Student: How does this 72-residue minibinder sit on its target, a PemK-like protein from Cyanobacteriota?

Starting design: SLEEELRALEKEFSASMDAFLVAFDRWLRMKRENGGLTPEQERKIRAEFNYYFRRWEKALRKMEELEARMAQ

Target: MNIRRGEVIRINLNPTSGREQSGDARPCLVLSHGKFNADRKGIVVVSPITSTIKPGIKTMIPIPDGFAVRGSVIAEQVRTVDLNTRWWKTTGEVLPFEFVNRVVATLSVIIG

Predicted starting complex, target first:
């Protein structure tokens, strides 16, 4: 499993596994480094992406133009996910290093 | 060399970011699962993720400075 920091993957984040398919897996931005992901054998740190745009919400960071994925990263919903226990699929897109840094920096504001 | 220095900074950047993210996630889980944290628990966890966040910021700043020097 070779998942990179900045990669957009779709994950079924529903805690009631197998029974509740509540519809769609959600797109998520991978924040953890590829070596960390590999050493943990499929455990990644992600923030989900929403297509909903709410101007003025500073913890929702808009994805830059030029990518098929659209919407905003919900920085405050960062979580550790074990991909071995969930349906997931990569989109193949990798967002810019600077954007990922902005998402991580926003977490310090949330801590506050 | 500058290249060796950059590789060391990249390693520190990645390790500190990942450690911060793990600590942040643990803080969120504790807030949600335990009905909140005591002030002492809050202080300990905030100290942990602030420590790693500051290491990450320092590594990032140094990497930016080094990359600017290498571009000259």
């Amino acid at each position: 499993m070779n998942i990179r920091r900045g990669e957009v993957i779709r994950i079924n984040l529903n805690p009631t596994s197998g029974r509740e398919q509540s519809g769609d897996a959600r797109p998520c931005l991978v924040l953890s480094h590829g070596k960390f992901n590999a050493d943990r054998k499929g455990i990644v740190v992600v923030s989900p992406i929403t297509s909903t745009i709410k101007p003025g919400i500073k913890t929702m960071i808009p994805i830059p133009d030029g990518f098929a994925v659209r919407g905003s990263v919900i920085a405050e919903q960062v979580r550790t996910v074990d991909l071995n226990t969930r349906w997931w699929k990569t989109t193949g897109e990798v967002l810019p290093f600077e954007f990922v840094n902005r998402v991580v920096a926003t977490l310090s504001v949330i801590i506050g | 060399s500058l290249e060796e220095e950059l590789r060391a900074l990249e390693k520190e950047f990645s390790a500190s970011m990942d450690a911060f993210l793990v600590a942040f996630d643990r803080w969120l889980r504790m807030k949600r699962e335990n009905g909140g944290l005591t002030p002492e628990q809050e202080r300990k966890i905030r100290a942990e993720f602030n420590y790693y966040f500051r290491r990450w910021e320092k590594a990032l700043r140094k990497m930016e400075e080094l990359e600017a020097r290498m571009a000259q």

Tutor: Its first helix lays F13, M17, F20, L21 and F24 across a largely nonpolar surface that includes target L31, V45, F97, V104 and L107. Binder D18 forms a salt bridge with target R5, and binder D25 hydrogen-bonds to target T80. From the second helix, R46, F49, F53 and W56 meet the target helix running from N101 to I111. These structures and all changes in binding are predictions, not measurements.

Student: What does F to Y at position 49 do?

Tutor: Predicted binding is greatly reduced. Binder F49 rests against target I111, and the variant has no reliable pose. The added hydroxyl may suit this nonpolar spot poorly.

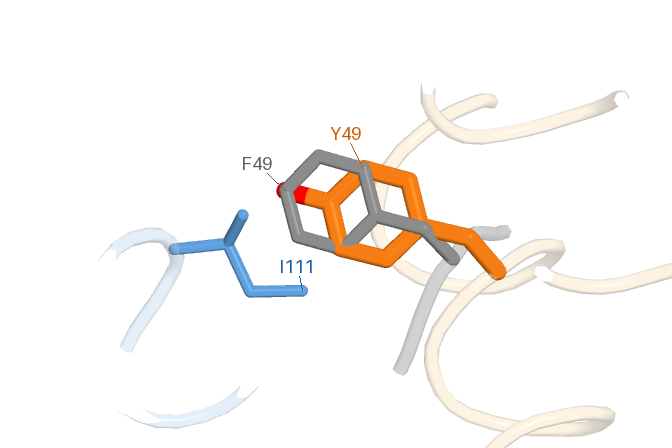
F to Y at position 49 beside target I111, with the old side chain gray, the new one orange and the target blue. Here and below, any dashes link polar atoms that lie close in one sampled model; the text follows the consensus of the predictions, so the two can differ.

Student: And M to W at position 17 with D to H at position 25?

Tutor: The pair ranks far lower, with no dependable placement. Tryptophan may crowd target R5 and V104, where methionine fits, or histidine may lose aspartate's bonds to target T80.

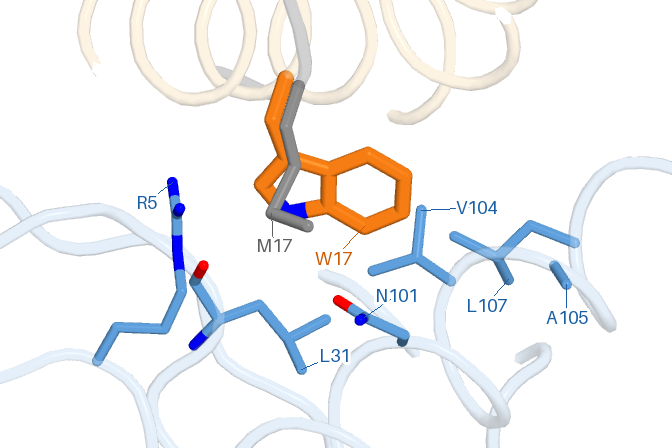
M to W at position 17, laid onto the earlier pose near target R5 and V104.

Student: D to K at position 18 with V to I at position 22?

Tutor: Predicted affinity decreases sharply, and the docking is uncertain. Lysine would face target R5 with a like charge, while isoleucine adds bulk where valine meets target F36. Either could contribute.

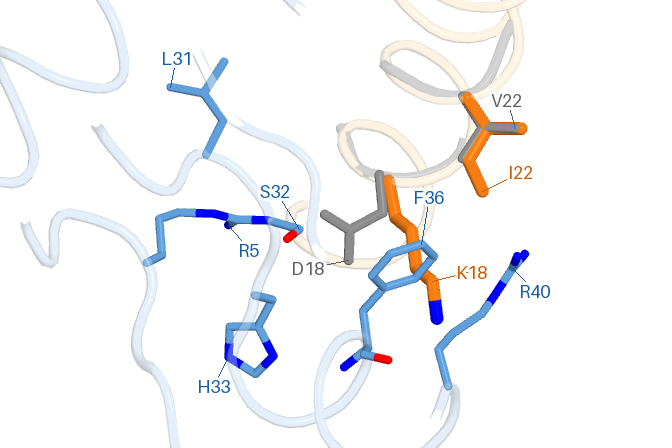
D to K at position 18 and V to I at position 22, overlaid on the earlier pose near target R5 and F36.

Student: D to H at position 18 with F to Q at position 49?

Tutor: This underperforms badly in silico, without a credible pose. It removes both the charge pairing with target R5 and the ring against target I111, so the cause is unresolved.

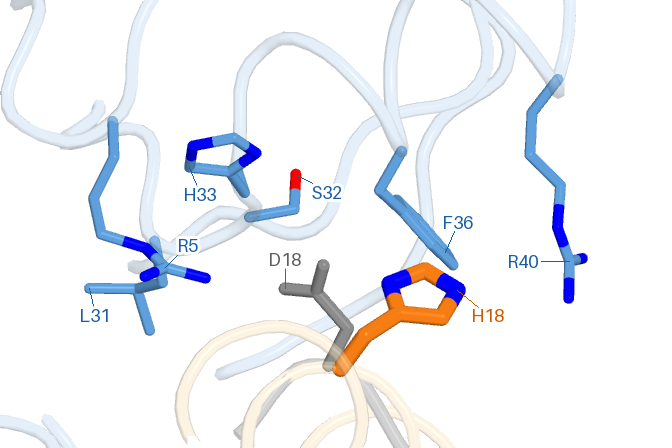
D to H at position 18, overlaid on the earlier pose near target R5 and H33.

Student: What about R to K at position 46?

Tutor: Predicted affinity increases greatly, making this the best design so far. Lysine keeps the hydrogen bond to target I111's backbone and also nestles against that residue. Binder F49 gains target L107 and S108, though binder F13 and F20 lose contacts. The shorter side chain may let the second helix settle better.

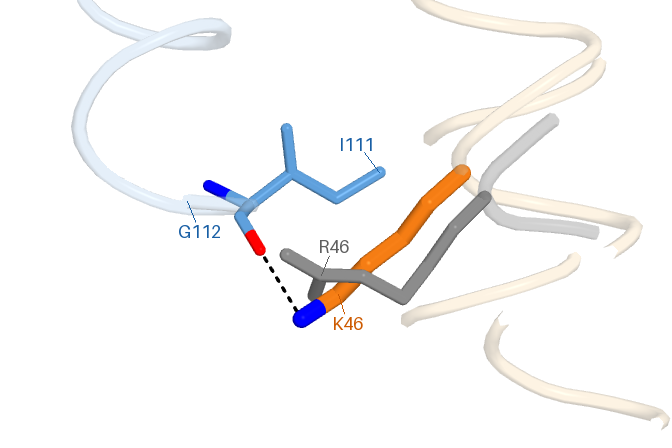
R to K at position 46 beside target I111 and G112.

Student: With K46 kept, how about F to Y at position 49 and F to I at position 53?

Tutor: The predicted effect is strongly negative, and no pose is trustworthy. The two phenylalanines cover target A105, L107, S108 and I111. Tyrosine was costly alone earlier, so isoleucine's share is unknown.

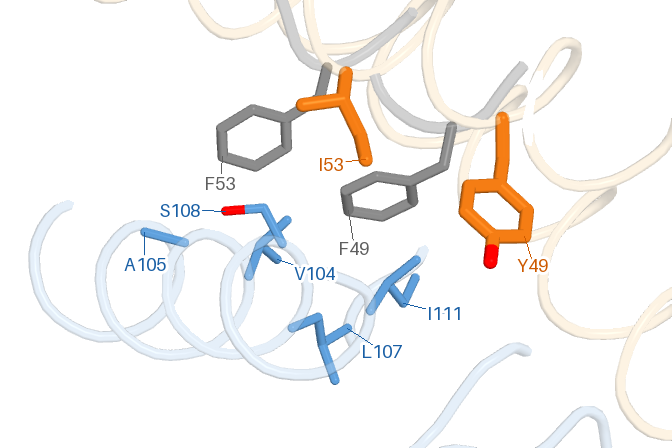
F to Y at position 49 and F to I at position 53 near target A105, S108 and I111.

Student: L to P at position 21?

Tutor: It ranks far lower and cannot be placed reliably. Leucine touches target L31 and V45; proline probably sacrifices that packing and distorts the binder's helix.

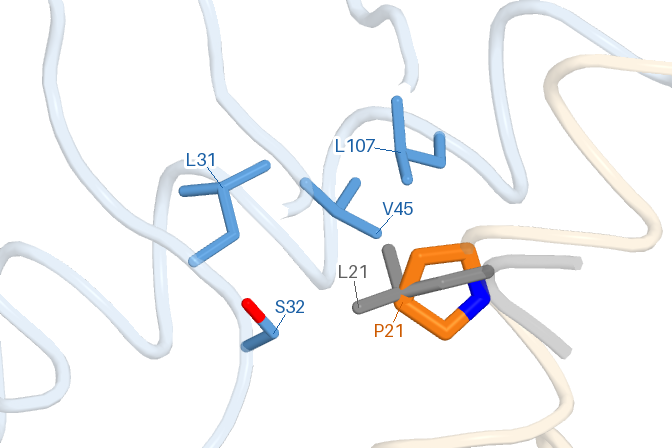
L to P at position 21, overlaid on the earlier pose near target L31 and V45.

Student: L to Y at position 21 with F to T at position 53?

Tutor: Predicted binding is much reduced, leaving the pose in doubt. Tyrosine may be too large beside target L31 and V45, and threonine too small to cover target A105 and S108.

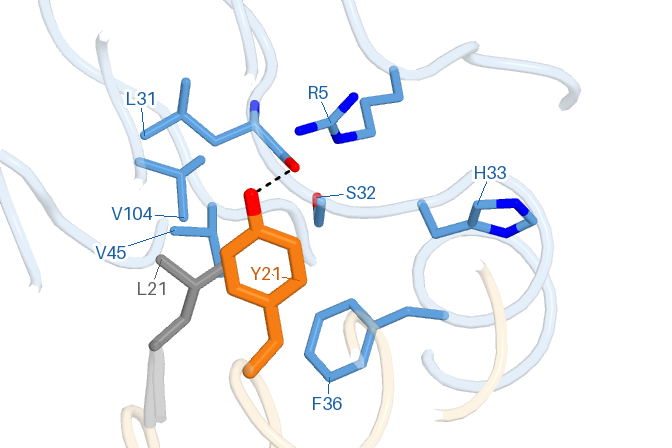
L to Y at position 21 near target L31 and V45.

Student: W to Y at position 27 with N to R at position 50?

Tutor: This round ranks far lower. Tryptophan lies against target I110 and I111, whereas tyrosine makes no lasting contact. Arginine adds a hydrogen bond to target G112's backbone, where asparagine had none, but apparently cannot compensate.

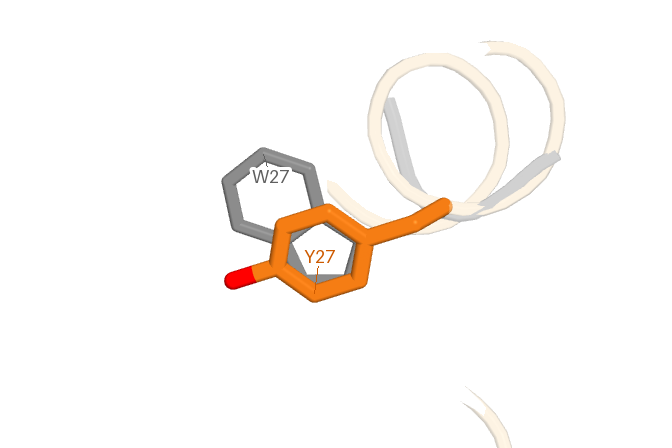
W to Y at position 27, with the old binder laid onto the new pose.

Student: F to S at position 13?

Tutor: Predicted affinity decreases steeply, and no convincing pose emerges. The ring lies against target R5 and F97, a span that small, polar serine probably cannot fill.

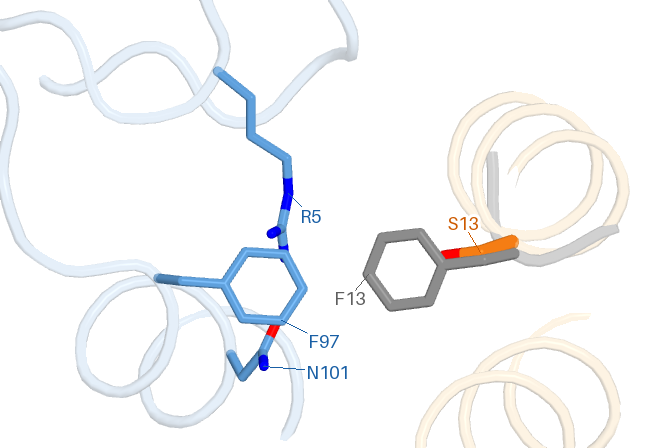
F to S at position 13, overlaid on the earlier pose near target R5 and F97.

Student: F to W at position 49 with F to A at position 53?

Tutor: The pair underperforms heavily in silico, with no clear placement. Tryptophan may overfill the space by target L107, S108 and I111, while alanine would leave target A105 exposed.

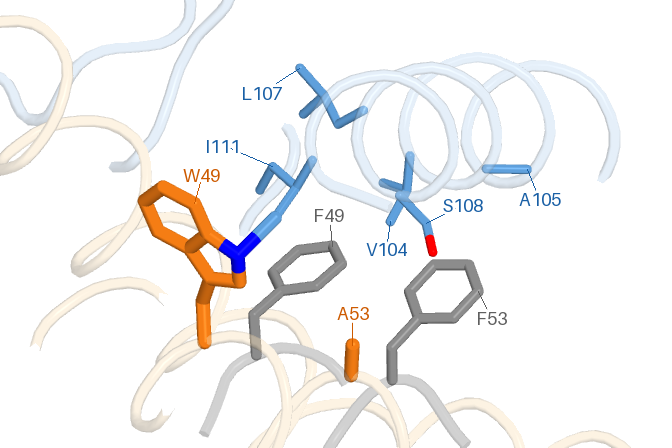
F to W at position 49 and F to A at position 53 near target A105, S108 and I111.

Student: M to E at position 17 with E to K at position 64?

Tutor: Predicted binding is improved, and both are carried forward. Methionine only leaned on target R5; glutamate forms a salt bridge with it, hydrogen-bonds to target H33 and touches target V104. Binder position 64, previously without a steady partner, now pairs with target E98. Both match opposite charges, so neither gets sole credit.

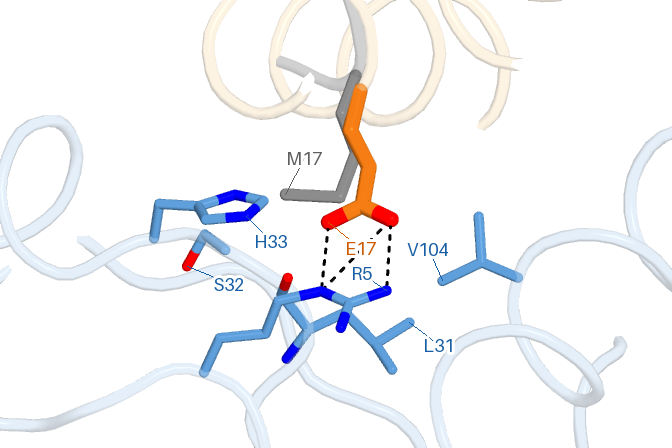
M to E at position 17 near target R5, H33 and V104.

Student: F to V at position 24 with K to Y at position 46?

Tutor: The predicted effect is negative, and large. Valine keeps target V78 and I111 but loses phenylalanine's reach to target L107 and I110. Tyrosine touches target I111 without lysine's backbone hydrogen bond. Both losses plausibly matter.

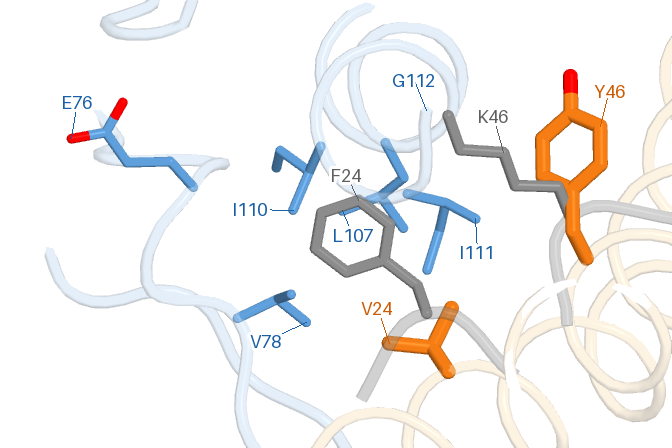
F to V at position 24 and K to Y at position 46 near target V78, L107 and I111.

Student: F to L at position 20 with D to A at position 25?

Tutor: This outperforms the best design so far in silico and takes its place. Leucine keeps the contact with target V104, while alanine trades the hydrogen bonds to target T80 for packing against target R79. The contacts don't readily explain the gain, though alanine's preference for helices may help.

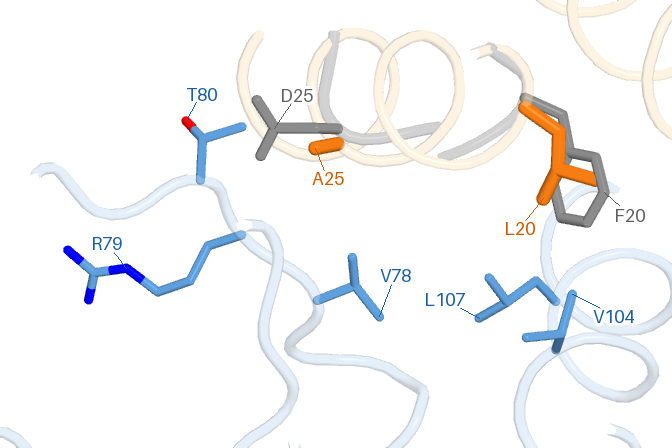
F to L at position 20 and D to A at position 25 near target R79, T80 and V104.

Student: From there, L to Y at position 21 with F to N at position 49?

Tutor: It ranks far lower. Tyrosine adds a hydrogen bond to target L31's backbone, and asparagine bonds to target S108 but loses target L107. The pose shifts, and binder L20 leaves target V104. New polar bonds seem a poor exchange for the original fit.

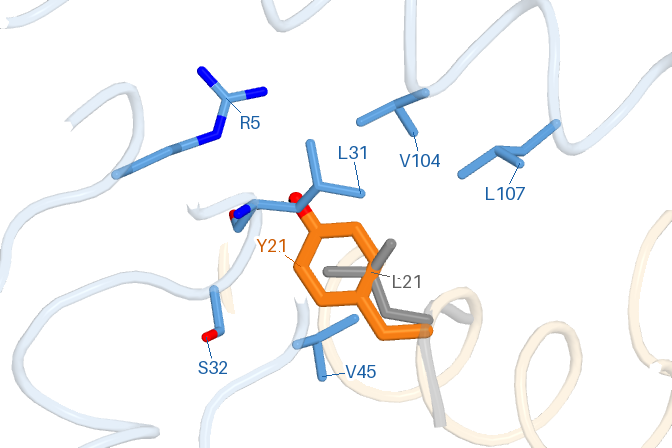
L to Y at position 21 near target L31, S32 and V104.

Student: E to Q at position 17 with K to M at position 46?

Tutor: Predicted binding is sharply reduced, with no reliable pose. Glutamine cannot form the salt bridge to target R5, and methionine's side chain cannot donate the hydrogen bond to target I111. Either might be responsible.

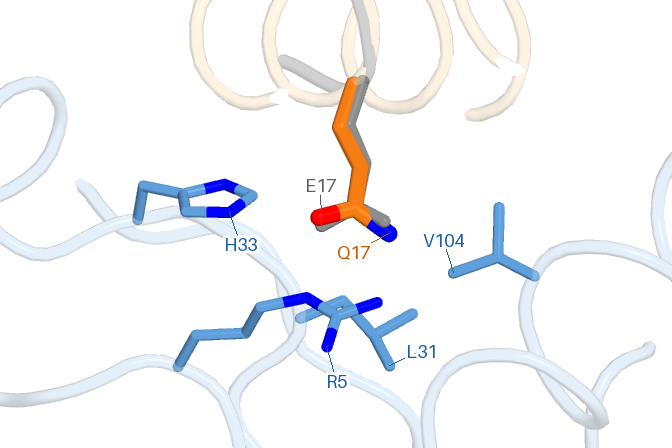
E to Q at position 17, overlaid on the earlier pose near target R5 and H33.

Student: D to L at position 18 with K to H at position 64?

Tutor: Predicted affinity decreases. Leucine retains target F36 but gives up aspartate's hydrogen bonds to target H33. Histidine turns the salt bridge with target E98 into a hydrogen bond, so both sites may hold less firmly.

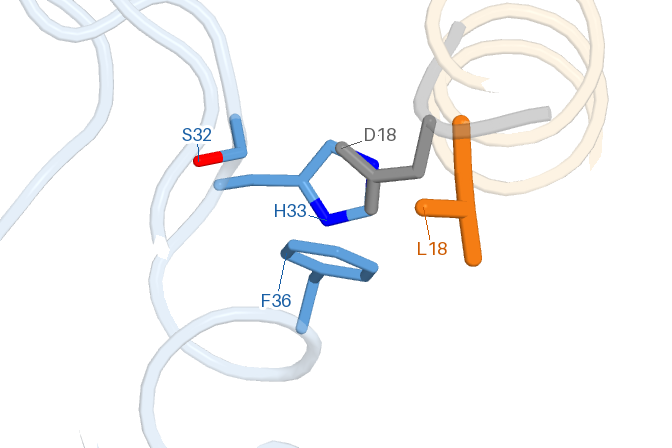
D to L at position 18 near target H33 and F36.

Student: E to Y at position 17 with F to M at position 24?

Tutor: This round underperforms markedly in silico. Tyrosine hydrogen-bonds to target R5 and L31 but lacks the salt bridge, and methionine loses target V78 and I110. Binder F13 and S14 also shed contacts, apparently outweighing gains elsewhere.

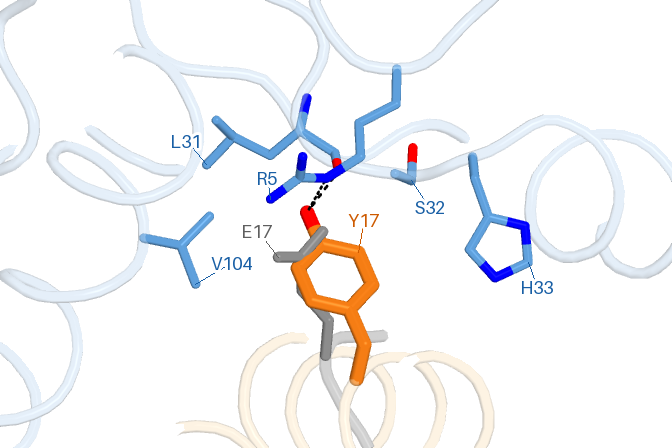
E to Y at position 17 near target R5, L31 and H33.

Student: L to N at position 21?

Tutor: The predicted effect is strongly negative, and the placement uncertain. Leucine sits against target L31, S32 and V45, a mostly nonpolar patch where burying an amide is probably costly.

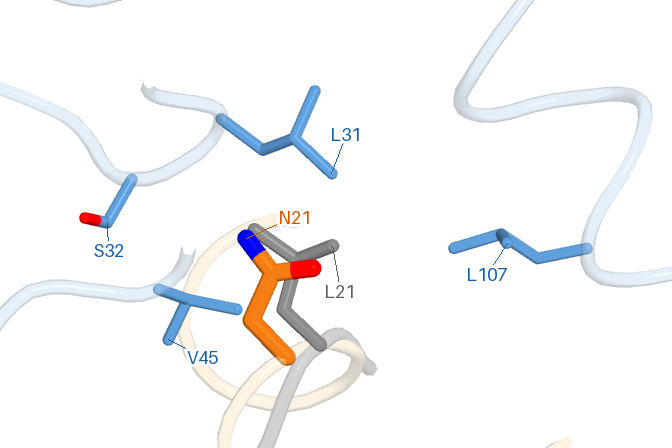
L to N at position 21, overlaid on the earlier pose near target L31, S32 and V45.

Student: Which design is best overall?

Tutor: The one carrying E17, L20, A25, K46 and K64, which ranks far higher than the start in the predictions: SLEEELRALEKEFSASEDALLVAFARWLRMKRENGGLTPEQERKIKAEFNYYFRRWEKALRKMKELEARMAQ

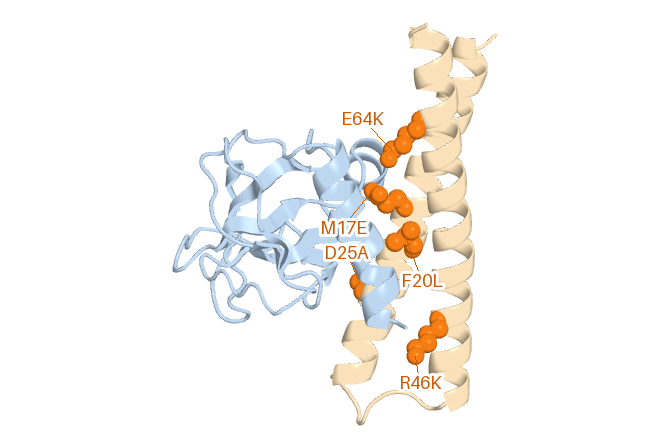
The final complex, with the target pale blue, the binder pale orange and side chains that differ from the start as orange spheres.

Student: So what does this target want from a binder?

Tutor: The predictions favor a closely fitted nonpolar core. Single replacements support binder F13 against target R5 and F97, binder L21 against target L31 and V45, and binder F49 against target I111. Paired replacements suggest keeping the large rings of binder F24, W27 and F53 along the target helix too.

Around that core, they favor lysine at binder position 46 for target I111's backbone. With less certainty about individual credit, they favor binder E17 and D18 facing target R5 and H33, binder K64 facing target E98, and the smaller binder L20 and A25.

They argue against proline or polar residues in the core, resizing its well-fitted rings, and removing matched charges. Extra hydrogen bonds are not expected to make up for lost packing here.